# Antibody Fv variants against the propane 2-monooxygenase effector component

The target was the effector component of propane 2-monooxygenase.

Target sequence: MTSVGGLDSTYNFVGIVMARSAEGDAVADALRGKPGVEIIQQPAFWDIRAADKLEIDYDEVSEELGIDVDAYTIQHEMSTHYGRMVTTDDKLILFGDPIEAMNFLNGDT

Starting Fv, with VH and VL each numbered sequentially: VH: EVQLVQSGAEVKKPGASVKVSCKASGYNFNKYSIHWVRQAPGQGLEWIGYILPYAGIATYRRKFQGRVTMTADTSTSTVYMELSSLRSEDTAVYYCARVSDDIPDLYYWGQGTLVTVSS VL: DVQVTQSPSSLSASVGDRVTITCRSSQSVQYRNGKNLLSWYLHKPGKAPQLLIYEASNRASGVPDRFSGSGSGTDFTLTISSLQPEDFATYYCQQDRSLPFTFGQGTKVEIK

This is the structural model for those sequences.
Amino acid sequence: MTSVGGLDSTYNFVGIVMARSAEGDAVADALRGKPGVEIIQQPAFWDIRAADKLEIDYDEVSEELGIDVDAYTIQHEMSTHYGRMVTTDDKLILFGDPIEAMNFLNGDT
Amino acid sequence: EVQLVQSGAEVKKPGASVKVSCKASGYNFNKYSIHWVRQAPGQGLEWIGYILPYAGIATYRRKFQGRVTMTADTSTSTVYMELSSLRSEDTAVYYCARVSDDIPDLYYWGQGTLVTVSS
Amino acid sequence: DVQVTQSPSSLSASVGDRVTITCRSSQSVQYRNGKNLLSWYLHKPGKAPQLLIYEASNRASGVPDRFSGSGSGTDFTLTISSLQPEDFATYYCQQDRSLPFTFGQGTKVEIK
């Protein structure tokens, strides 16, 4: 579901738009082939999306890039995202359901 | 198959706005971005920006920031580009375009919309 | 921004001639996997642009094999091996390595 101007709706897609830089390419490469993840190559950027939730593991990106990566590294090369972003010590997560994001932040599993 | 059909030619005065539509068919509208490119008479092609219809977000080339707005209507599979504060140098043919499924460049193009800005 | 510059700006040629157009970018358009993100388009008045070559050397679907692209990094060439009547048009290179996408100023190929 695309929702422009919609309030309180659950997203059908979540995603992150990455520059085609060394860091952006590494994010795309780390996610390529993962179940439910679509990587749409556009001129000059990657549009990386999934239904309901997208997880980006910093260690997997670090392996692709060859240097240590954290949320800050990824966000510097991100032009935008869709879905509710939550950053942790080991991964960046985009939630389509804001209630699920809130439950995650409160430590619910 | 994939088609992008644009609205008709427009004649505008300096300072006005124009809104060009691009109706998509033949594919899942929520799968691909739509880019806008223009060509002024005697000039080359110039990229304006893109919209991700499924996310409702757009990115604009800096020179157009503040004057261009791109929107999408998923119920009609149509994107719009509105350019405000028109000047004579905005006279151009405006195209919408999309990548193909397997070629990462602008493969499908609309027929173009001539916008003429004259006093 | 990455600037791309074509040469020549125009040329006159006859049917059957070999035509070569060059494109130079101000920065490398090479992606880390080795691919060169440089495209060529054909444009005729009253028609939409047509993609000819992507990733420097790959022909787009439906493009005749008389069109070929070559080059790497910053220097690229479009070659038309034997010019046909339908090939008189303006040709543009475009880099899509980074935003904003930028097009060359165009090369007009005219009948002699």

All structures and outcomes here came from computed predictions, and no affinity was measured.

Round 1. The edit VL F101L replaced a CDR-L3 phenylalanine that lay against target loop residues P43 and A44. Predicted affinity was much higher, and the variant became the current lead. The leucine touched only P43, while VH Y32 gained contact with target I40 and VL Y31 with target R20. A less bulky side chain may have let the Fv settle better around the loop.

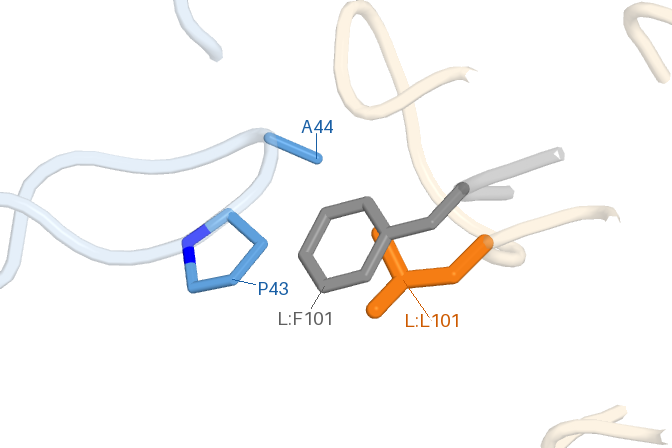
VL F101L beside target P43 and A44, with the old side chain gray, the new one orange and target residues blue. The close-ups each come from a single predicted structure, whose polar contacts are dashed; only those that persist from model to model count as bonds in the text.

Round 2. VH I57V, VL R97E and VL L101Y were made together. The isoleucine had contacted target T80 and Y82, the arginine had grazed R20 and A44, and the leucine had rested on P43. The combination had lower predicted affinity and was dropped. VH V57 lost target T80, VL E97 only brushed A44, and VL Y101 kept P43. Restoring a ring at VL 101 may have hurt, but no edit was isolated.

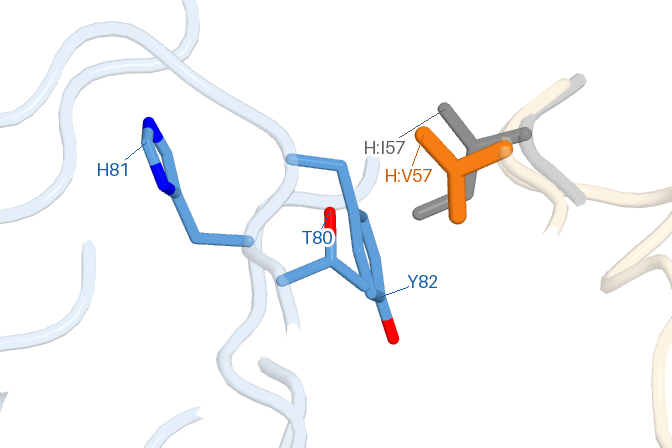
VH I57V with target T80, H81 and Y82.

Round 3. VH A55Y enlarged a CDR-H2 alanine that sat against target Y82. Predicted affinity fell below that of the current lead. The tyrosine still touched Y82, but VH L52 and Y54 no longer did, and VH Y54 lost its hydrogen bond to target D47. The ring probably crowded its neighbours, outweighing new contacts made by VH K31.

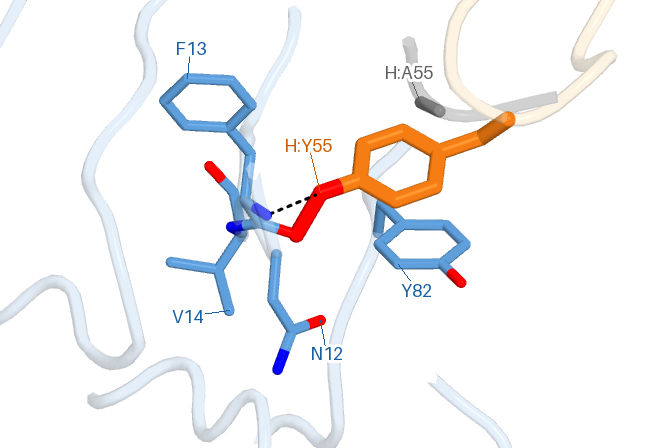
VH A55Y with target N12, F13, V14 and Y82.

Round 4. VL D96I changed a CDR-L3 aspartate that touched target P43 and shared a backbone-to-backbone hydrogen bond with A44. With higher predicted affinity, this variant became the current lead. Isoleucine kept both interactions while nearby contacts rearranged, with VH P104 reaching target Q42 and P43 and VH L106 leaving P43. A nonpolar side chain may have suited the proline in this pose.

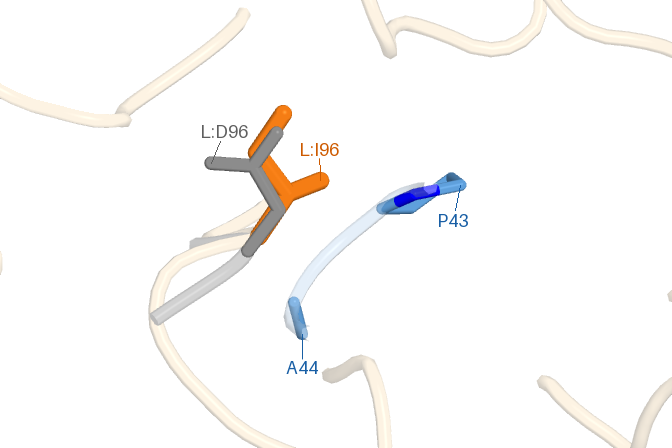
VL D96I next to target P43 and A44.

Round 5. VH Y54F removed the hydroxyl from a CDR-H2 tyrosine that hydrogen-bonded to target D47 and lay against D47, R49 and Y82. Predicted affinity came out lower. The phenylalanine kept R49 and Y82 and gained target F13 but left D47, suggesting that the hydrogen bond was useful in this setting.

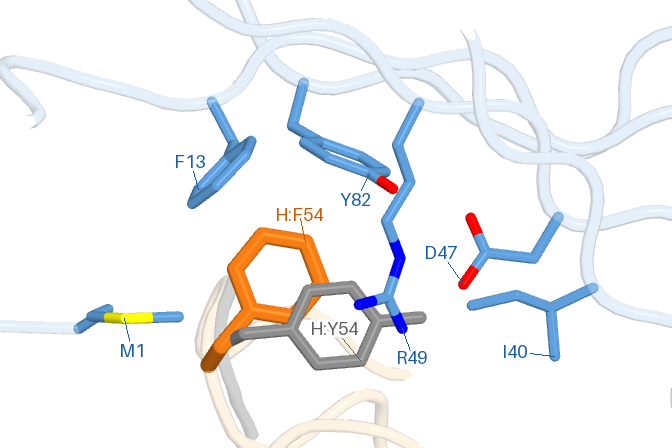
VH Y54F among target M1, F13, I40, D47, R49 and Y82.

Round 6. This round combined VH S33A, VH Y54F and VL L37Y. The serine had hydrogen-bonded to target Q42 and the tyrosine to D47, while the leucine had skimmed R20. The result was lower predicted affinity. Both hydrogen bonds disappeared, and VL Y37 made only glancing contact with target R20 and Q41. The lost polar contacts were a plausible cause, though their shares were unclear.

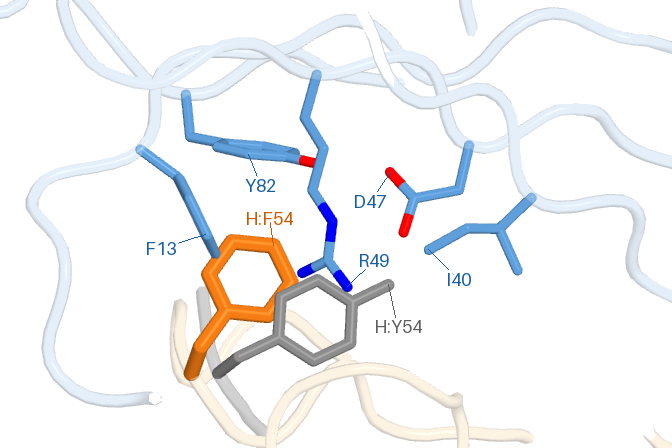
VH Y54F with target F13, I40, D47, R49 and Y82.

Round 7. VL Y31L replaced a CDR-L1 tyrosine that touched target R20 and D25 and hydrogen-bonded to the latter. Predicted affinity was about the same, so the current lead stayed. Leucine retained only R20, and VL R32 traded its salt bridge with target D25 for contact with A22. These links to D25, a helix residue, appeared dispensable.

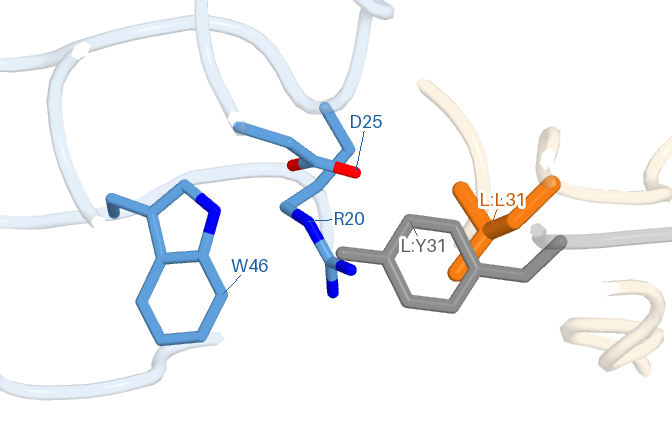
VL Y31L near target R20, D25 and W46.

Round 8. VH Y54F was joined by VL N33D and VL L37Y. Beforehand, the tyrosine bonded to target D47, the asparagine had no stable partner, and the leucine lightly touched R20. Predicted affinity was much lower. VL D33 formed a salt bridge and VL Y37 a hydrogen bond with target R20, but the D47 bond went, as did the salt bridge from VL R32 to target D29. The new polar pairs apparently failed to repay those losses.

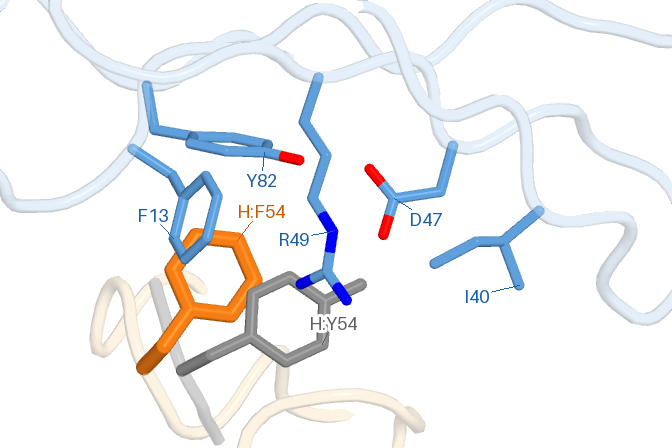
VH Y54F shown against target F13, I40, D47, R49 and Y82.

Round 9. The edits were VH Y50F, VL Y31W and VL S98D. The old residues had, respectively, rested on target F45, engaged R20 and D25, and grazed A44. Together the edits lowered predicted affinity. All those contacts survived and the tryptophan added target W46, although VL R32 lost its salt bridge to target D29. The contacts gave no clear explanation.

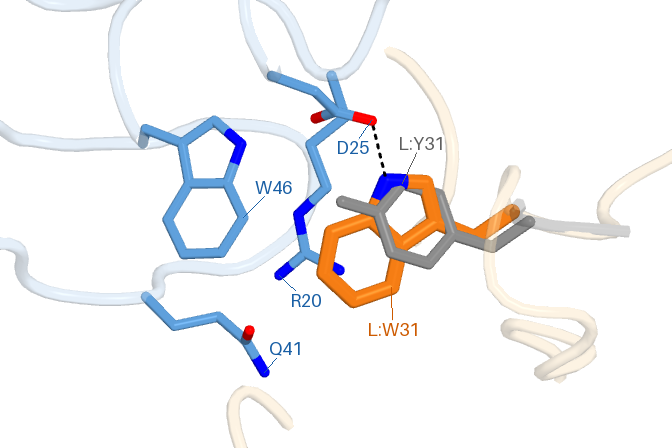
VL Y31W with target R20, D25, Q41 and W46.

Round 10. VH Y54F and VL Y31L were combined with the reversion VL I96D. The tyrosines had hydrogen-bonded to target D47 and D25, respectively, and the isoleucine had contacted P43 and A44. Predicted affinity was higher, and all three edits passed into the current lead. The pose shifted: VH F54 lay against target F13, R49 and Y82, VH H35 took over from VH S33 in bonding to target Q42, and VH Y32 regained target I40. VL L31 kept target R20, and VL D96 kept P43 and A44. None of these choices had been favored alone, so the gain probably arose from their joint effect on the pose.

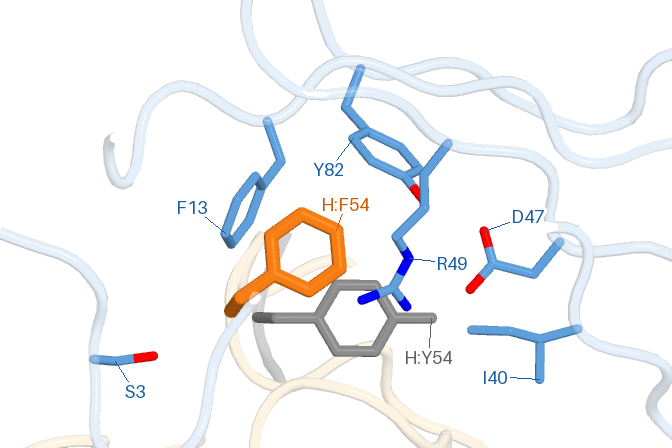
VH Y54F among target S3, F13, I40, D47, R49 and Y82.

Round 11. VH F54M exchanged the ring lying against target F13, R49 and Y82 for a flexible side chain. Predicted affinity hardly moved, and phenylalanine was retained. Methionine reached the same residues, so hydrophobic bulk seemed sufficient in this pose.

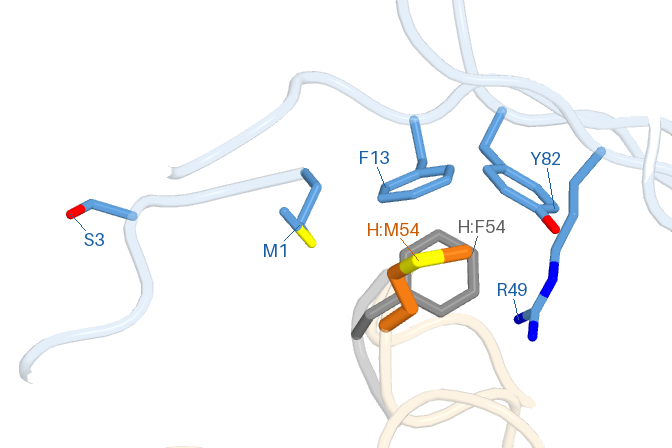
VH F54M with target M1, S3, F13, R49 and Y82.

Round 12. VH Y32V shortened a CDR-H1 residue that touched target I40. The variant roughly matched the current lead in predicted affinity and was not adopted. Valine merely brushed target Q42 and R49, while VH S33 recovered its hydrogen bond to Q42. Either the I40 contact mattered little or that bond compensated.

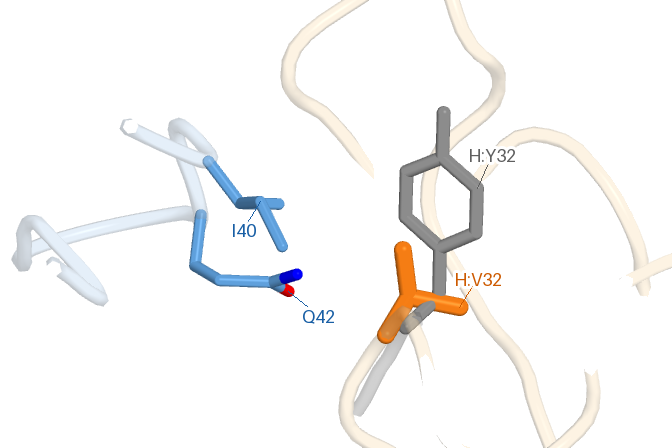
VH Y32V beside target I40 and Q42.

Round 13. VH S33A, VH V99G and VL R97Y were introduced together. The serine had grazed target Q42 and F45, the valine had rested on Q42, and the arginine had hydrogen-bonded to the R20 backbone. Lower predicted affinity followed. The glycine made no lasting contact, the tyrosine lost the R20 bond, and the alanine bonded to Q42 through its backbone. The links from VH K31 to target E38 and from VH H35 to target Q42 also broke, so several losses may have contributed.

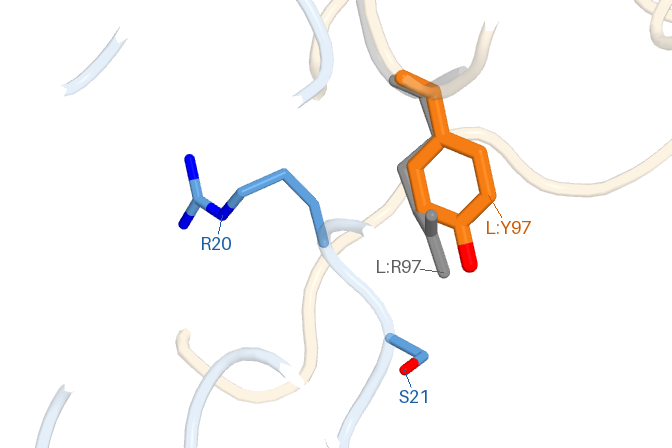
VL R97Y near target R20 and S21.

Round 14. VL L101G removed a side chain that sat on target P43. This lowered predicted affinity. Glycine had no consistent target contact, and new hydrogen bonds from VH S33 and VL E55 did not make up the difference. Taken with round 1, this suggested that the position suited a medium-sized hydrophobic residue.

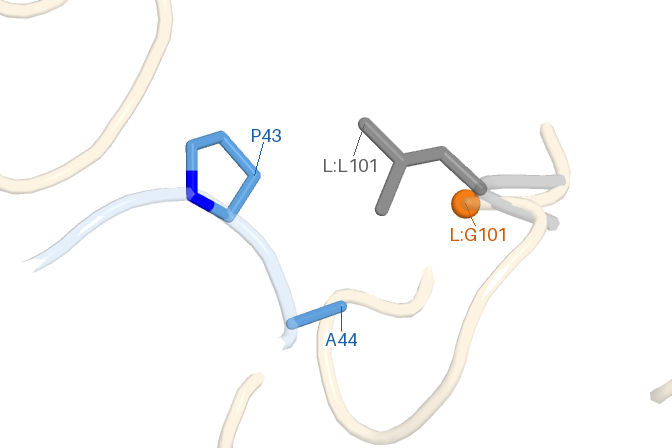
VL L101G with target P43 and A44.

Round 15. VH N30S altered a CDR-H1 residue whose backbone hydrogen-bonded to target R49. Predicted affinity was essentially unchanged, and the current lead stood. Serine kept the bond, presumably because it did not depend on the side chain.

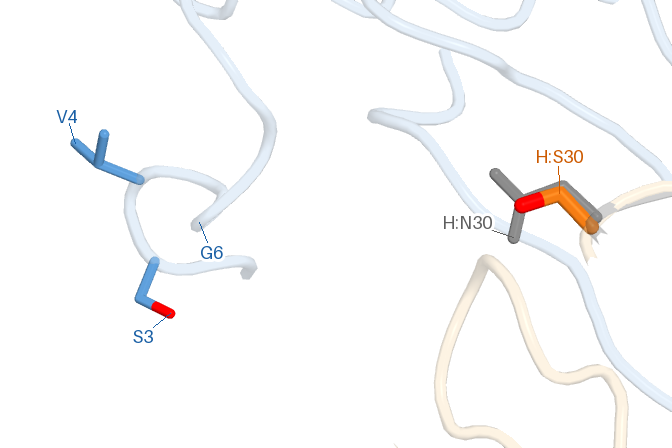
VH N30S near target S3, V4 and G6.

Round 16. VH K31N replaced a lysine that formed a salt bridge with target E38, touched I40 and bonded through its backbone to R49. The variant had lower predicted affinity. Asparagine made only a hydrogen bond to R49, probably lacking the charge and reach to serve E38 and I40.

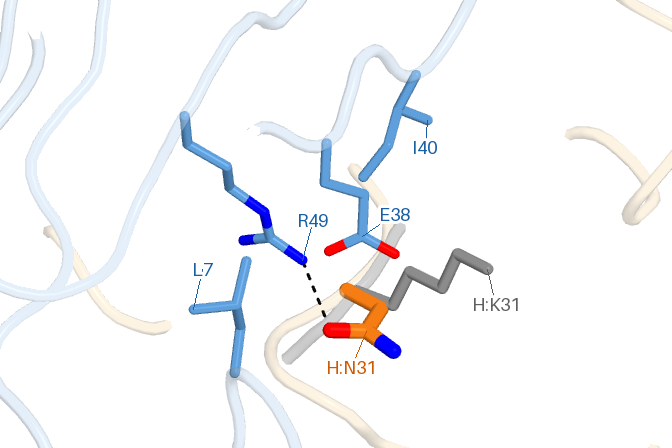
VH K31N with target L7, E38, I40 and R49.

Round 17. VH H35V changed the histidine that hydrogen-bonded to target Q42 and lay against P43 and F45. Predicted affinity was lower than for the current lead. Valine made no stable target contact, and although VH S33 picked up Q42, it apparently could not replace the histidine's combined bonding and packing.

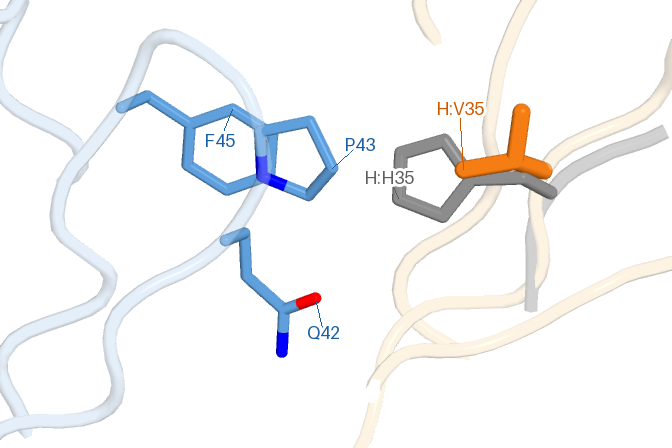
VH H35V beside target Q42, P43 and F45.

Round 18. VH P104S replaced a CDR-H3 proline resting on target Q41. A much lower predicted affinity resulted. Serine hydrogen-bonded to Q41 and touched both Q41 and Q42, so its own contacts did not explain the drop. Proline's rigidity may have supported the wider interface, since VH H35 lost its bond to target Q42 and VH L52 left target Y82.

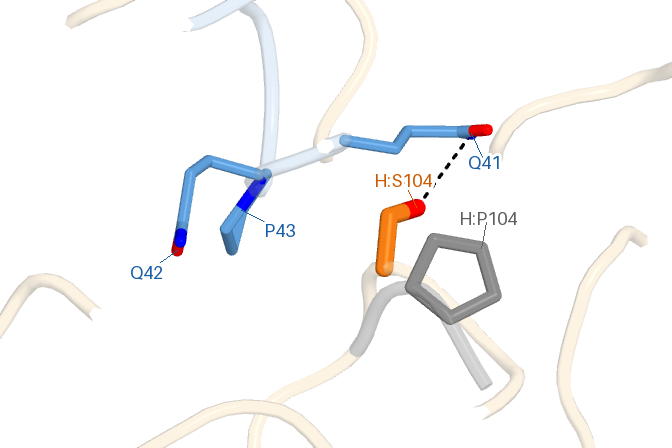
VH P104S with target Q41, Q42 and P43.

The best design overall was the variant from round 10, with much higher predicted affinity than the start and a confidently modelled interface. It differed from the start by VH Y54F, VL Y31L and VL F101L.

Final sequence: VH: EVQLVQSGAEVKKPGASVKVSCKASGYNFNKYSIHWVRQAPGQGLEWIGYILPFAGIATYRRKFQGRVTMTADTSTSTVYMELSSLRSEDTAVYYCARVSDDIPDLYYWGQGTLVTVSS VL: DVQVTQSPSSLSASVGDRVTITCRSSQSVQLRNGKNLLSWYLHKPGKAPQLLIYEASNRASGVPDRFSGSGSGTDFTLTISSLQPEDFATYYCQQDRSLPLTFGQGTKVEIK

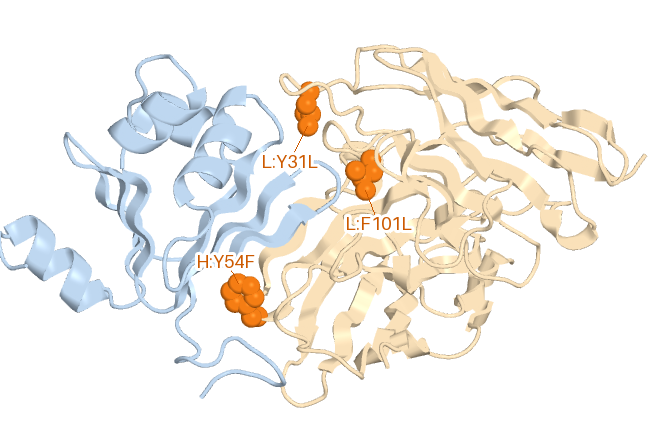
The final complex, with the target pale blue, the binder pale orange and side chains that differ from the start as orange spheres.

The predictions favored a binder fitted closely around the target stretch from Q41 to F45. That meant a mid-sized leucine at VL 101 against P43, histidine at VH 35 to bond with Q42 and cover P43 and F45, and proline at VH 104 against Q41. VL 96 held target A44 through its backbone, and the preferred side chain there seemed to depend on the accompanying edits.

On the neighbouring strands, the predictions favored a long, positive residue at VH 31 for target E38 and I40, and a small one at VH 55 beside target Y82. VH 54 did better with tyrosine's hydroxyl in the earlier pose but accepted phenylalanine or methionine in the final one. VH 30, VH 32 and VL 31 tolerated the single edits tried.

Choices to avoid, on these predictions, were an aromatic ring or glycine at VL 101, a bulky ring at VH 55, and the loss of VH K31, VH H35 or especially VH P104. Added hydrogen bonds and salt bridges were no guarantee of higher predicted affinity.